# Point mutations in a minibinder against a MoaD/ThiS family protein

The surface covered by the binder ran from a loop and short helix near the target's N-terminus, across several strands bearing hydrophobic side chains, to a polar patch and the C-terminal tail. The target was a MoaD/ThiS family protein from Actinomycetota, and the binder was an 87-residue minibinder that met it with its second and third helices. All structures and outcomes here were computed, and none was tested by experiment.

Target sequence: MNVRVRVPTQLRDLVAGASVIEVSVGSASDRVTTVATVLDALATQHPALERRIREEQGQTRPHVNVFVGSDNVRDRDGPATPVHASEELSIIPAVSGG

Starting binder sequence: MSLKDKGLKALYEVVDAAKKDISEEDREEFIKMVEKNVGKLADETYKAIKKIKPDLSKEEAEKEAVEELKFTFKMHLLKFIKRKRNQ

In silico complex, binder last:
């Protein structure tokens, strides 16, 4: 299963300038995964990028937002939020003091 | 027009495009929350673009930075609207 991950401009140098990368998770027959599984696969495939998204203990950094489609995962099941094959995961920087 | 001013214009355009989905009071609240950080975010975005694409002109890199800012503002506005509807 390949999940599309949109990378914010500030982090694109860590992925050779790509705005979207494909992250391999599970098997080719899988159609759904979770945010946690995608980010764990990212830690293997793009470790420098994953370091900018999550802290050592696995929590998403406070100034980093993860969206599945148009939904911020903090407003859903957090790391357990489902990600379907048709959906895009987006990494979005903070725009406020929080 | 400075890059900060272009970023502020982008913020107002994104929010104005959503005027049917938020009250004027909520519009003002979102702008107030975001506007003080627009200059820093615009500068960081521009610098990141020039790092990746050093051959872009200043004008081209600023245009790309503004488009990235619009996407970022749209995503945060969607979250803001959903939170207001769940209050």
């Amino acid at each position: 299963m390949n999940v599309r991950v949109r990378v914010p401009t500030q982090l694109r140098d860590l992925v050779a300038g790509a705005s979207v990368i494909e992250v391999s998770v599970g098997s080719a027959s899988d159609r759904v995964t979770t945010v946690a599984t995608v980010l764990d696969a990212l830690a293997t495939q793009h470790p420098a990028l994953e370091r900018r998204i999550r802290e050592e203990q696995g929590q998403t950094r406070p100034h980093v937002n993860v969206f599945v489609g148009s939904d911020n995962v903090r407003d859903r099941d957090g790391p357990a939020t489902p990600v379907h094959a048709s959906e895009e995961l987006s990494i979005i920087p903070a725009v406020s003091g929080g | 027009m400075s890059l900060k001013d272009k970023g502020l214009k982008a913020l107002y355009e994104v929010v104005d495009a959503a005027k049917k989905d938020i009250s004027e009071e909520d519009r003002e609240e979102f702008i107030k929350m975001v506007e003080k950080n627009v200059g820093k975010l615009a500068d960081e975005t521009y610098k990141a673009i020039k790092k990746i694409k050093p051959d872009l002109s200043k004008e081209e890199a600023e245009k790309e930075a503004v488009e990235e800012l619009k996407f970022t503002f749209k995503m945060h506005l969607l979250k803001f609207i959903k939170r207001k509807r769940n209050q």

Each step made one mutation in the binder and was compared with the current lead, the best design up to that point.

## 1. M75->N

The mutation M75->N, in the third helix, was strongly disfavored by the calculation. Methionine had rested against the target's F67 and I92, and the shorter, polar asparagine still reached both. Elsewhere, the binder's F71 gained contact with target S90, but its T72 left target P93, its F73 left target V95, and its K79 lost a salt bridge to target D75. These scattered changes suggested that the helix had settled differently. The starting design remained the current lead.

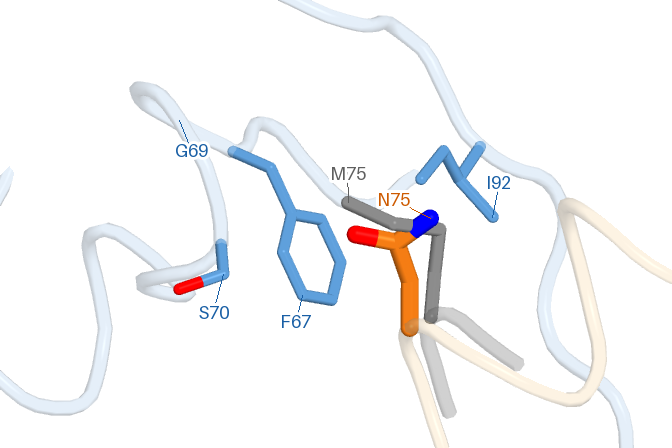
Binder mutation M75->N beside target F67, G69, S70 and I92, with the old side chain in gray, the new one in orange and target residues in blue. Throughout, dashed lines are the polar contacts of just the one model drawn; the description keeps to bonds found in a majority of the models.

## 2. M75->V

With M75->V, the design again came out far behind in the prediction and was dropped. The complex could not be modelled reliably, so there were no new contacts to compare with methionine's hold on target F67 and I92. Valine is hydrophobic but short, branched close to the backbone and poorly suited to helices, so hydrophobicity alone appeared insufficient here.

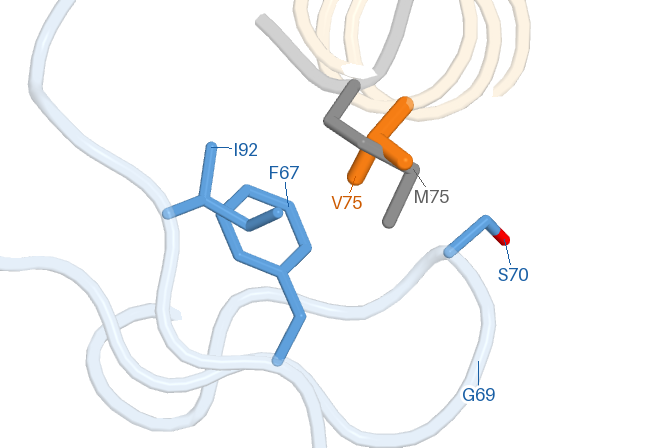
Binder mutation M75->V with target F67, G69, S70 and I92.

## 3. F71->T

F71->T was predicted to be very harmful. The phenylalanine, on the third helix, had lain against R6 and I92 in the target's strands, whereas threonine only grazed R6. The binder's neighboring T72 picked up contact with I92. An aromatic ring can cover both an arginine side chain and an aliphatic one, and two small threonines were probably a poor substitute. F71 was retained.

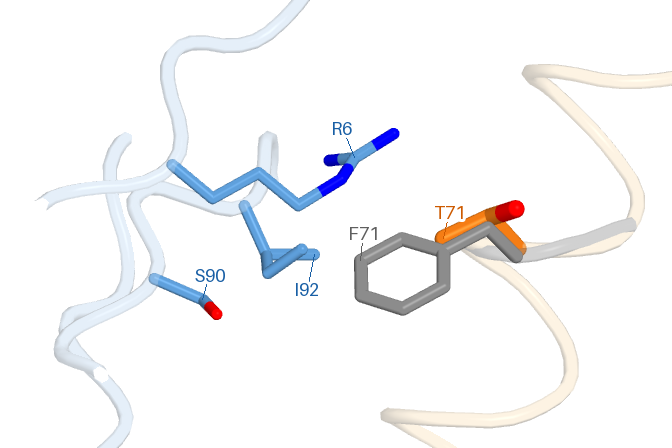
Binder mutation F71->T with target R6, S90 and I92.

## 4. T45->I

In the second helix, T45->I was superior by the score. Threonine had touched the target's T9 and hydrogen-bonded to its Q10. Isoleucine gave up that bond and fitted against both loop residues, while the binder's T72 lost contact with target P93. Although T9 and Q10 are polar, they offer a methyl group and methylene groups, and covering these was plausibly worth more than the hydrogen bond. This variant became the current lead.

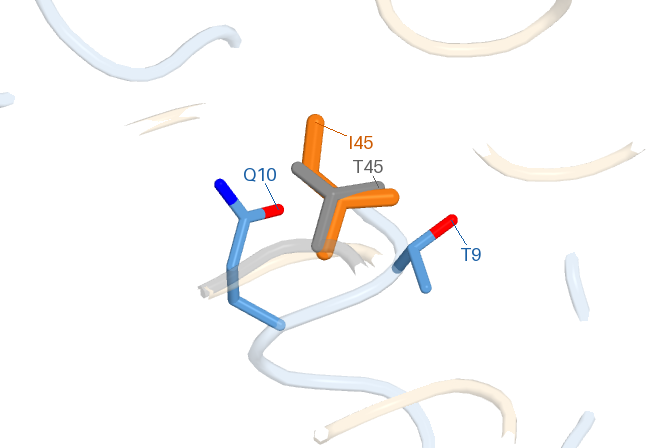
Binder mutation T45->I with target T9 and Q10.

## 5. M75->N

Repeated in the design carrying I45, M75->N was inferior by the score and was not kept. Asparagine again touched target F67 and I92, as methionine had, but this time no other contacts changed and the penalty was smaller than in step 1. The contacts alone did not explain the result, although an amide held against two hydrophobic side chains may pay a cost for shedding water.

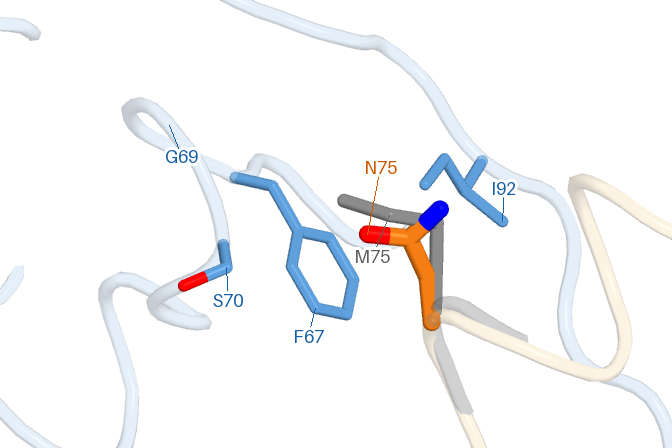
Binder mutation M75->N with target F67, G69, S70 and I92.

## 6. K79->A

The calculation favored K79->A, one helical turn beyond M75. Lysine had leaned on the target's N72 and formed a salt bridge with its D75, whereas alanine met target F67 instead. The binder's L41 also gained contact with target P93, and its R83 drew against target D75, with which it already formed a salt bridge. Binder H76 lost contact with target A94.

The small, helix-favoring alanine may have let the helix sit more snugly over the F67 ring, while R83 still supplied a partner for the aspartate. The current lead now carried both I45 and A79.

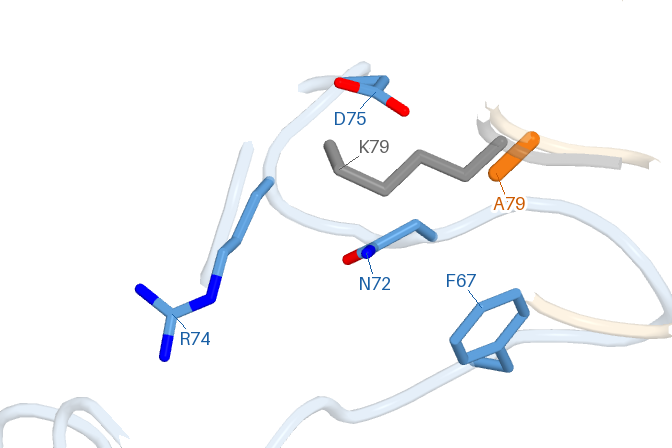
Binder mutation K79->A with target F67, N72, R74 and D75.

## 7. H76->L

H76->L made no clear difference to the prediction. Histidine, on the third helix, had hydrogen-bonded to the backbone of target P93 and touched V95. Leucine could not make that bond, but it contacted both I92 and V95. Along the target's tail, binder M33 gained contacts with G97 and G98, while binder N37 lost its hydrogen bond to the V95 backbone. Added packing may have offset the lost polar interactions. H76 stayed in the current lead.

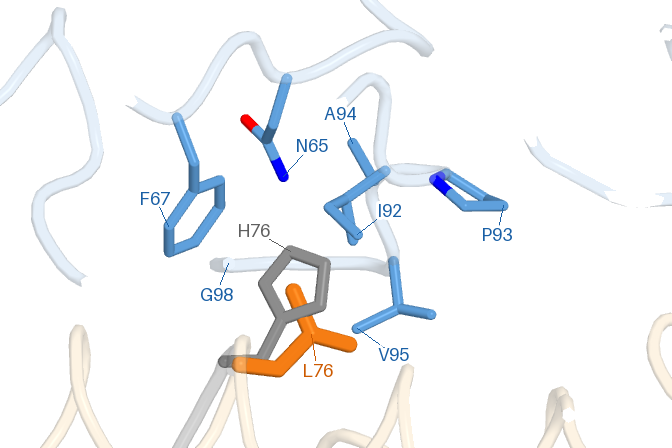
Binder mutation H76->L with target N65, F67, I92, P93, A94, V95 and G98.

## 8. I49->V

Shortening the second-helix residue through I49->V was predicted to be harmless. Isoleucine had pressed against target T9, and valine, one carbon smaller, only brushed it. The binder's I45, A48 and E68 also surrounded T9, which may explain why a looser fit from one side was tolerated. With nothing gained, the mutation was not adopted.

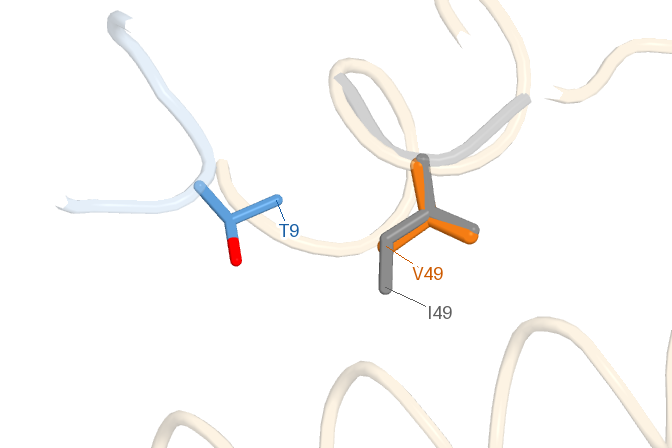
Binder mutation I49->V with target T9.

## 9. K40->T

K40->T came out level with the current lead in the prediction and was set aside. The lysine, on the second helix, had only skimmed G98 at the tip of the target's tail, and threonine made no lasting contact with the target. Binder L41 also lost its contact with target P93. Neither interaction appeared essential.

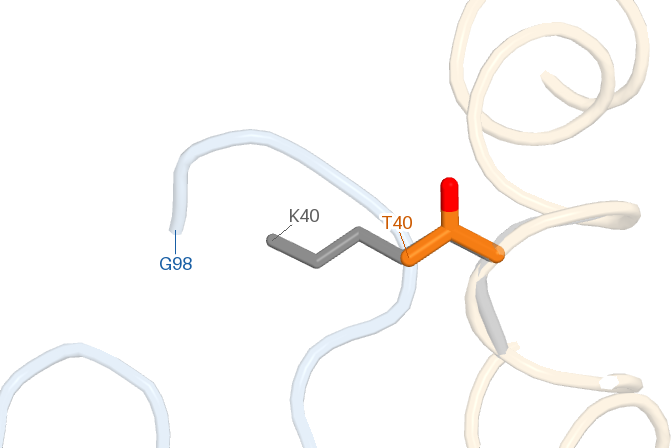
Binder mutation K40->T with target G98.

## 10. M75->S

By the score, M75->S was about equal to the current lead. Serine kept methionine's contact with target F67 but lost the one with I92, and binder H76 gained a contact with F67.

This tolerance showed that position 75 did not always require a large hydrophobic residue. A79, absent when asparagine and valine were tried, may have helped H76 cover F67. Alternatively, serine may simply have been small enough to avoid an awkward fit. Because both the side chain and the background differed, these explanations could not be separated. M75 was retained.

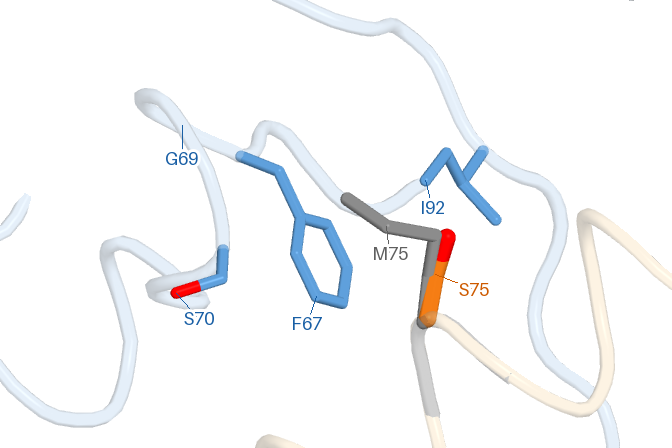
Binder mutation M75->S with target F67, G69, S70 and I92.

## 11. F73->I

The calculation was indifferent to F73->I, in the third helix. Phenylalanine had rested on target V95, whereas isoleucine had no consistent partner on the target. Binder H76 gained contact with target I92, while I45 lost its contact with target Q10 and E68 lost a hydrogen bond to target T9. The binder's V34 and H76 also flanked V95, so the ring may have been partly redundant. The current lead was unchanged.

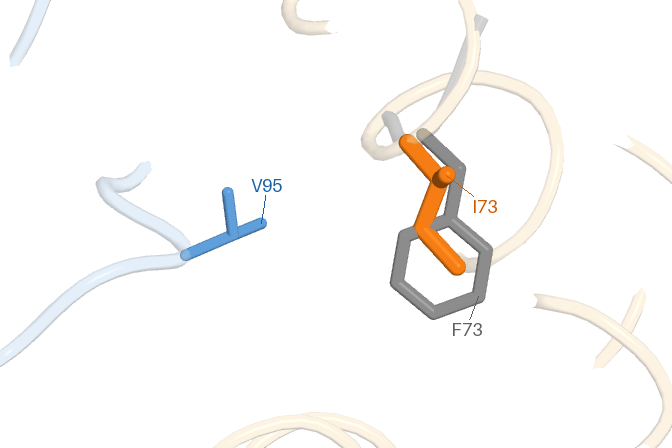
Binder mutation F73->I with target V95.

## 12. K40->A

K40->A was predicted to be neutral and was not carried forward. Alanine lost lysine's faint contact with target G98 and made no other in its place. One turn along the helix, binder E44 came to lie against target Q10 and hydrogen-bond to it. That addition brought no evident benefit, perhaps because an exposed hydrogen bond competes with water.

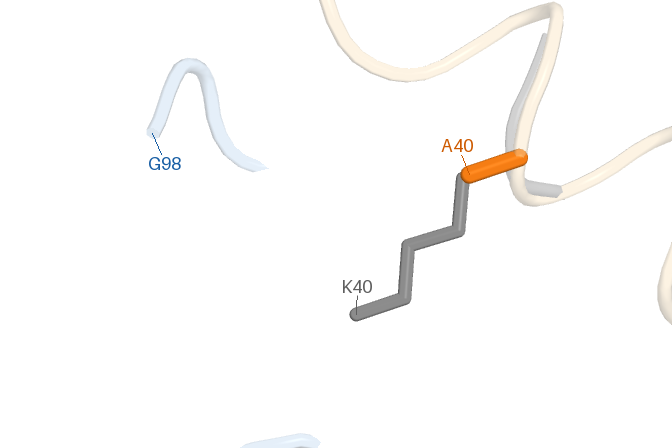
Binder mutation K40->A with target G98.

## 13. E68->L

The design with E68->L was far inferior by the score. The glutamate, on the third helix, had formed salt bridges with target R6 and R12, hydrogen-bonded to both the backbone and the side chain of T9, and nestled against that residue. Leucine kept only the nonpolar contact with T9. The binder's I45 also came away from target T9 and Q10, and its I49 from T9, while K51 gained packing with target D13 and H76 with target F67.

A carboxylate suits a site lined by two arginines and several hydrogen-bond donors. Removing it probably left those groups unpaired and loosened the second helix's hold on the same loop. E68 was retained.

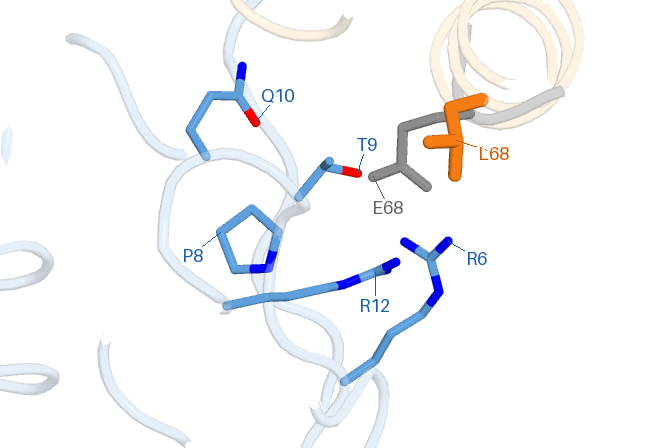
Binder mutation E68->L with target R6, P8, T9, Q10 and R12.

## 14. K40->I

For K40->I, the score was essentially unchanged, as was the current lead. Isoleucine did not maintain lysine's glancing contact with target G98, and no other contacts shifted. Polar, small and bulky hydrophobic replacements had all behaved alike, suggesting that position 40 lay outside the working interface.

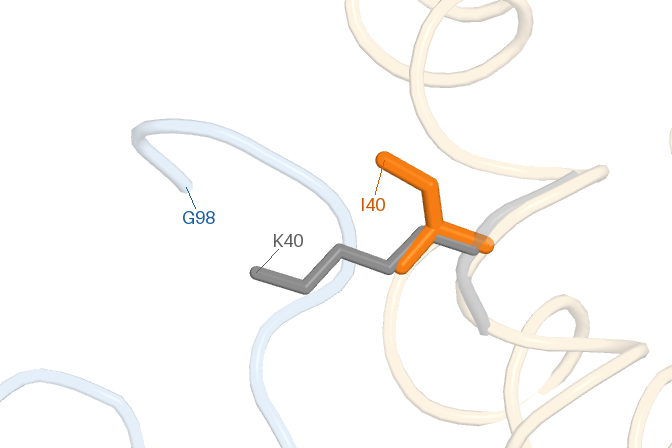
Binder mutation K40->I with target G98.

## 15. E44->T

E44->T was neither favored nor disfavored by the calculation. Glutamate and threonine both made only marginal contact with target Q10 from the second helix. The negative charge therefore seemed to contribute little at this edge of the interface, in contrast to that of binder E68. The mutation was not kept.

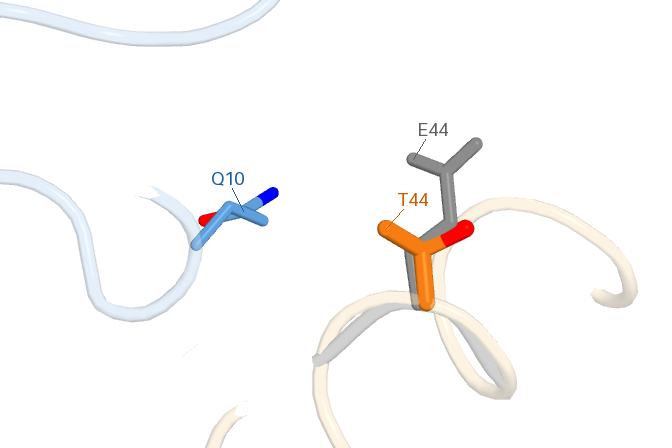
Binder mutation E44->T with target Q10.

## 16. E44->M

At the same position, E44->M came out behind in the prediction and was discarded. Methionine made fuller contact with target Q10 than glutamate had, but binder I45 lost its own contact with Q10, and binder E68 lost its hydrogen bond to the backbone of target T9. The long nonpolar side chain may have competed with I45 and shifted the loop, trading useful interactions for a peripheral one.

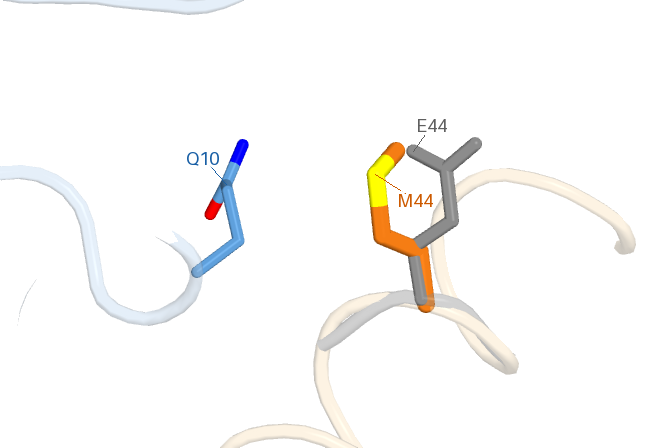
Binder mutation E44->M with target Q10.

## 17. L78->M

The third-helix mutation L78->M was predicted to be harmless but no help. Leucine had just reached target S70, and the longer, more flexible methionine settled against it. Binder H76 also gained contact with target I92. A serine in a loop offers little nonpolar surface, which may explain why closer packing earned nothing. L78 stayed in place.

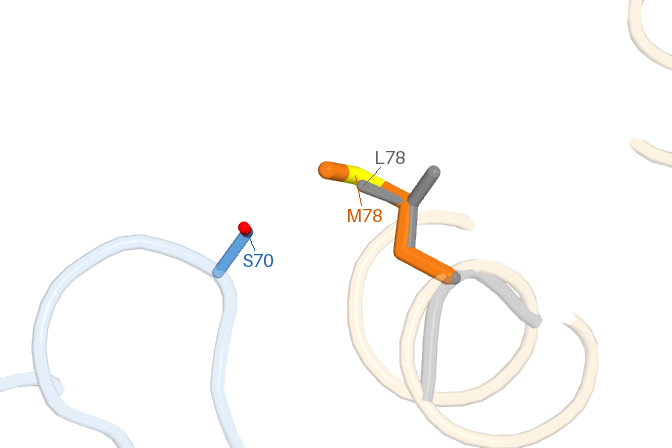
Binder mutation L78->M with target S70.

## 18. L78->T

With L78->T, the design finished about even with the current lead in the prediction. Threonine, like leucine, made only light contact with target S70, and its hydroxyl formed no new hydrogen bond to the target. Position 78 thus appeared tolerant of both size and polarity. The mutation was not adopted.

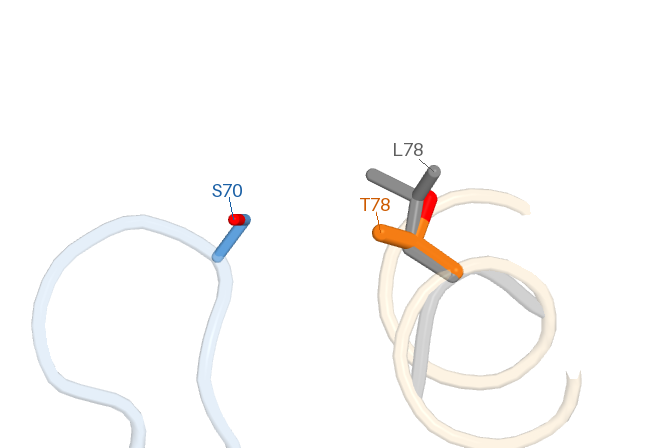
Binder mutation L78->T with target S70.

## 19. M33->L

M33->L, in the second helix, was comparable to the current lead by the score and was not kept. Methionine had lain against target S96, whereas leucine only grazed V95 and S96. The glycine-rich end of the tail is likely to be flexible, so a close fit there may have mattered little.

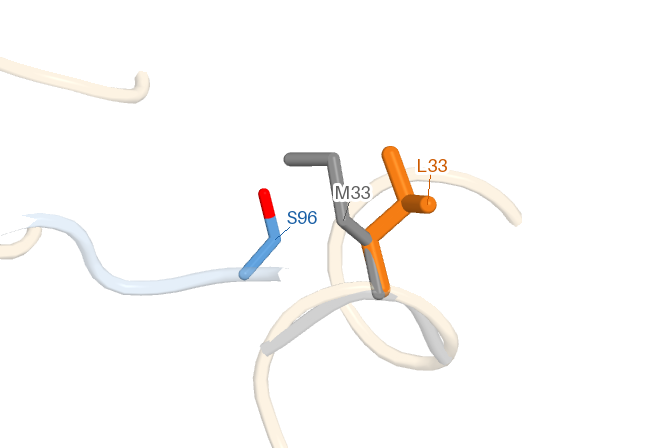
Binder mutation M33->L with target S96.

## The final design

The best design was the one reached in step 6, carrying T45->I and K79->A. It came out far ahead of the starting design in the prediction, and its interface was modelled with confidence.

Final binder sequence: MSLKDKGLKALYEVVDAAKKDISEEDREEFIKMVEKNVGKLADEIYKAIKKIKPDLSKEEAEKEAVEELKFTFKMHLLAFIKRKRNQ

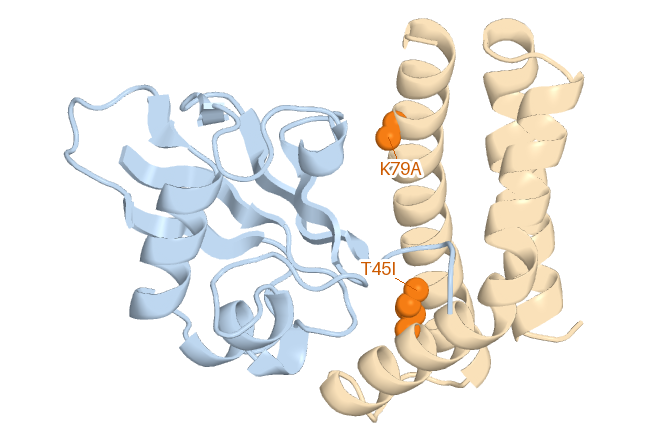
The whole final complex, with the target in pale blue, the binder in pale orange and the side chains that differ from the start as orange spheres.

## What the predictions favor for this target

The predictions favored two anchors on the binder's third helix: a carboxylate at 68 to engage target R6, R12 and T9, and a large aromatic side chain at 71 to cover target R6 and I92. Around these, they preferred hydrophobic isoleucine at 45 against target T9 and Q10, and small alanine at 79 against target F67, even though each displaced a polar interaction. Methionine at 75, over target F67 and I92, was the most dependable choice, with serine tolerated in the one background where it was tried.

The final model also paired binder K51 with target D13, K82 with target S70 and D71, and R83 with target D75, but these binder residues were never mutated and their importance remained unknown. Binder positions 33, 40, 49, 73, 76 and 78 accepted the individual replacements tried, without predicted gain.

The calculations argued against a nonpolar residue at 68, a small one at 71, asparagine or valine at 75, and methionine at 44, where extra contact at the rim came at the expense of interactions with the target's T9 and Q10.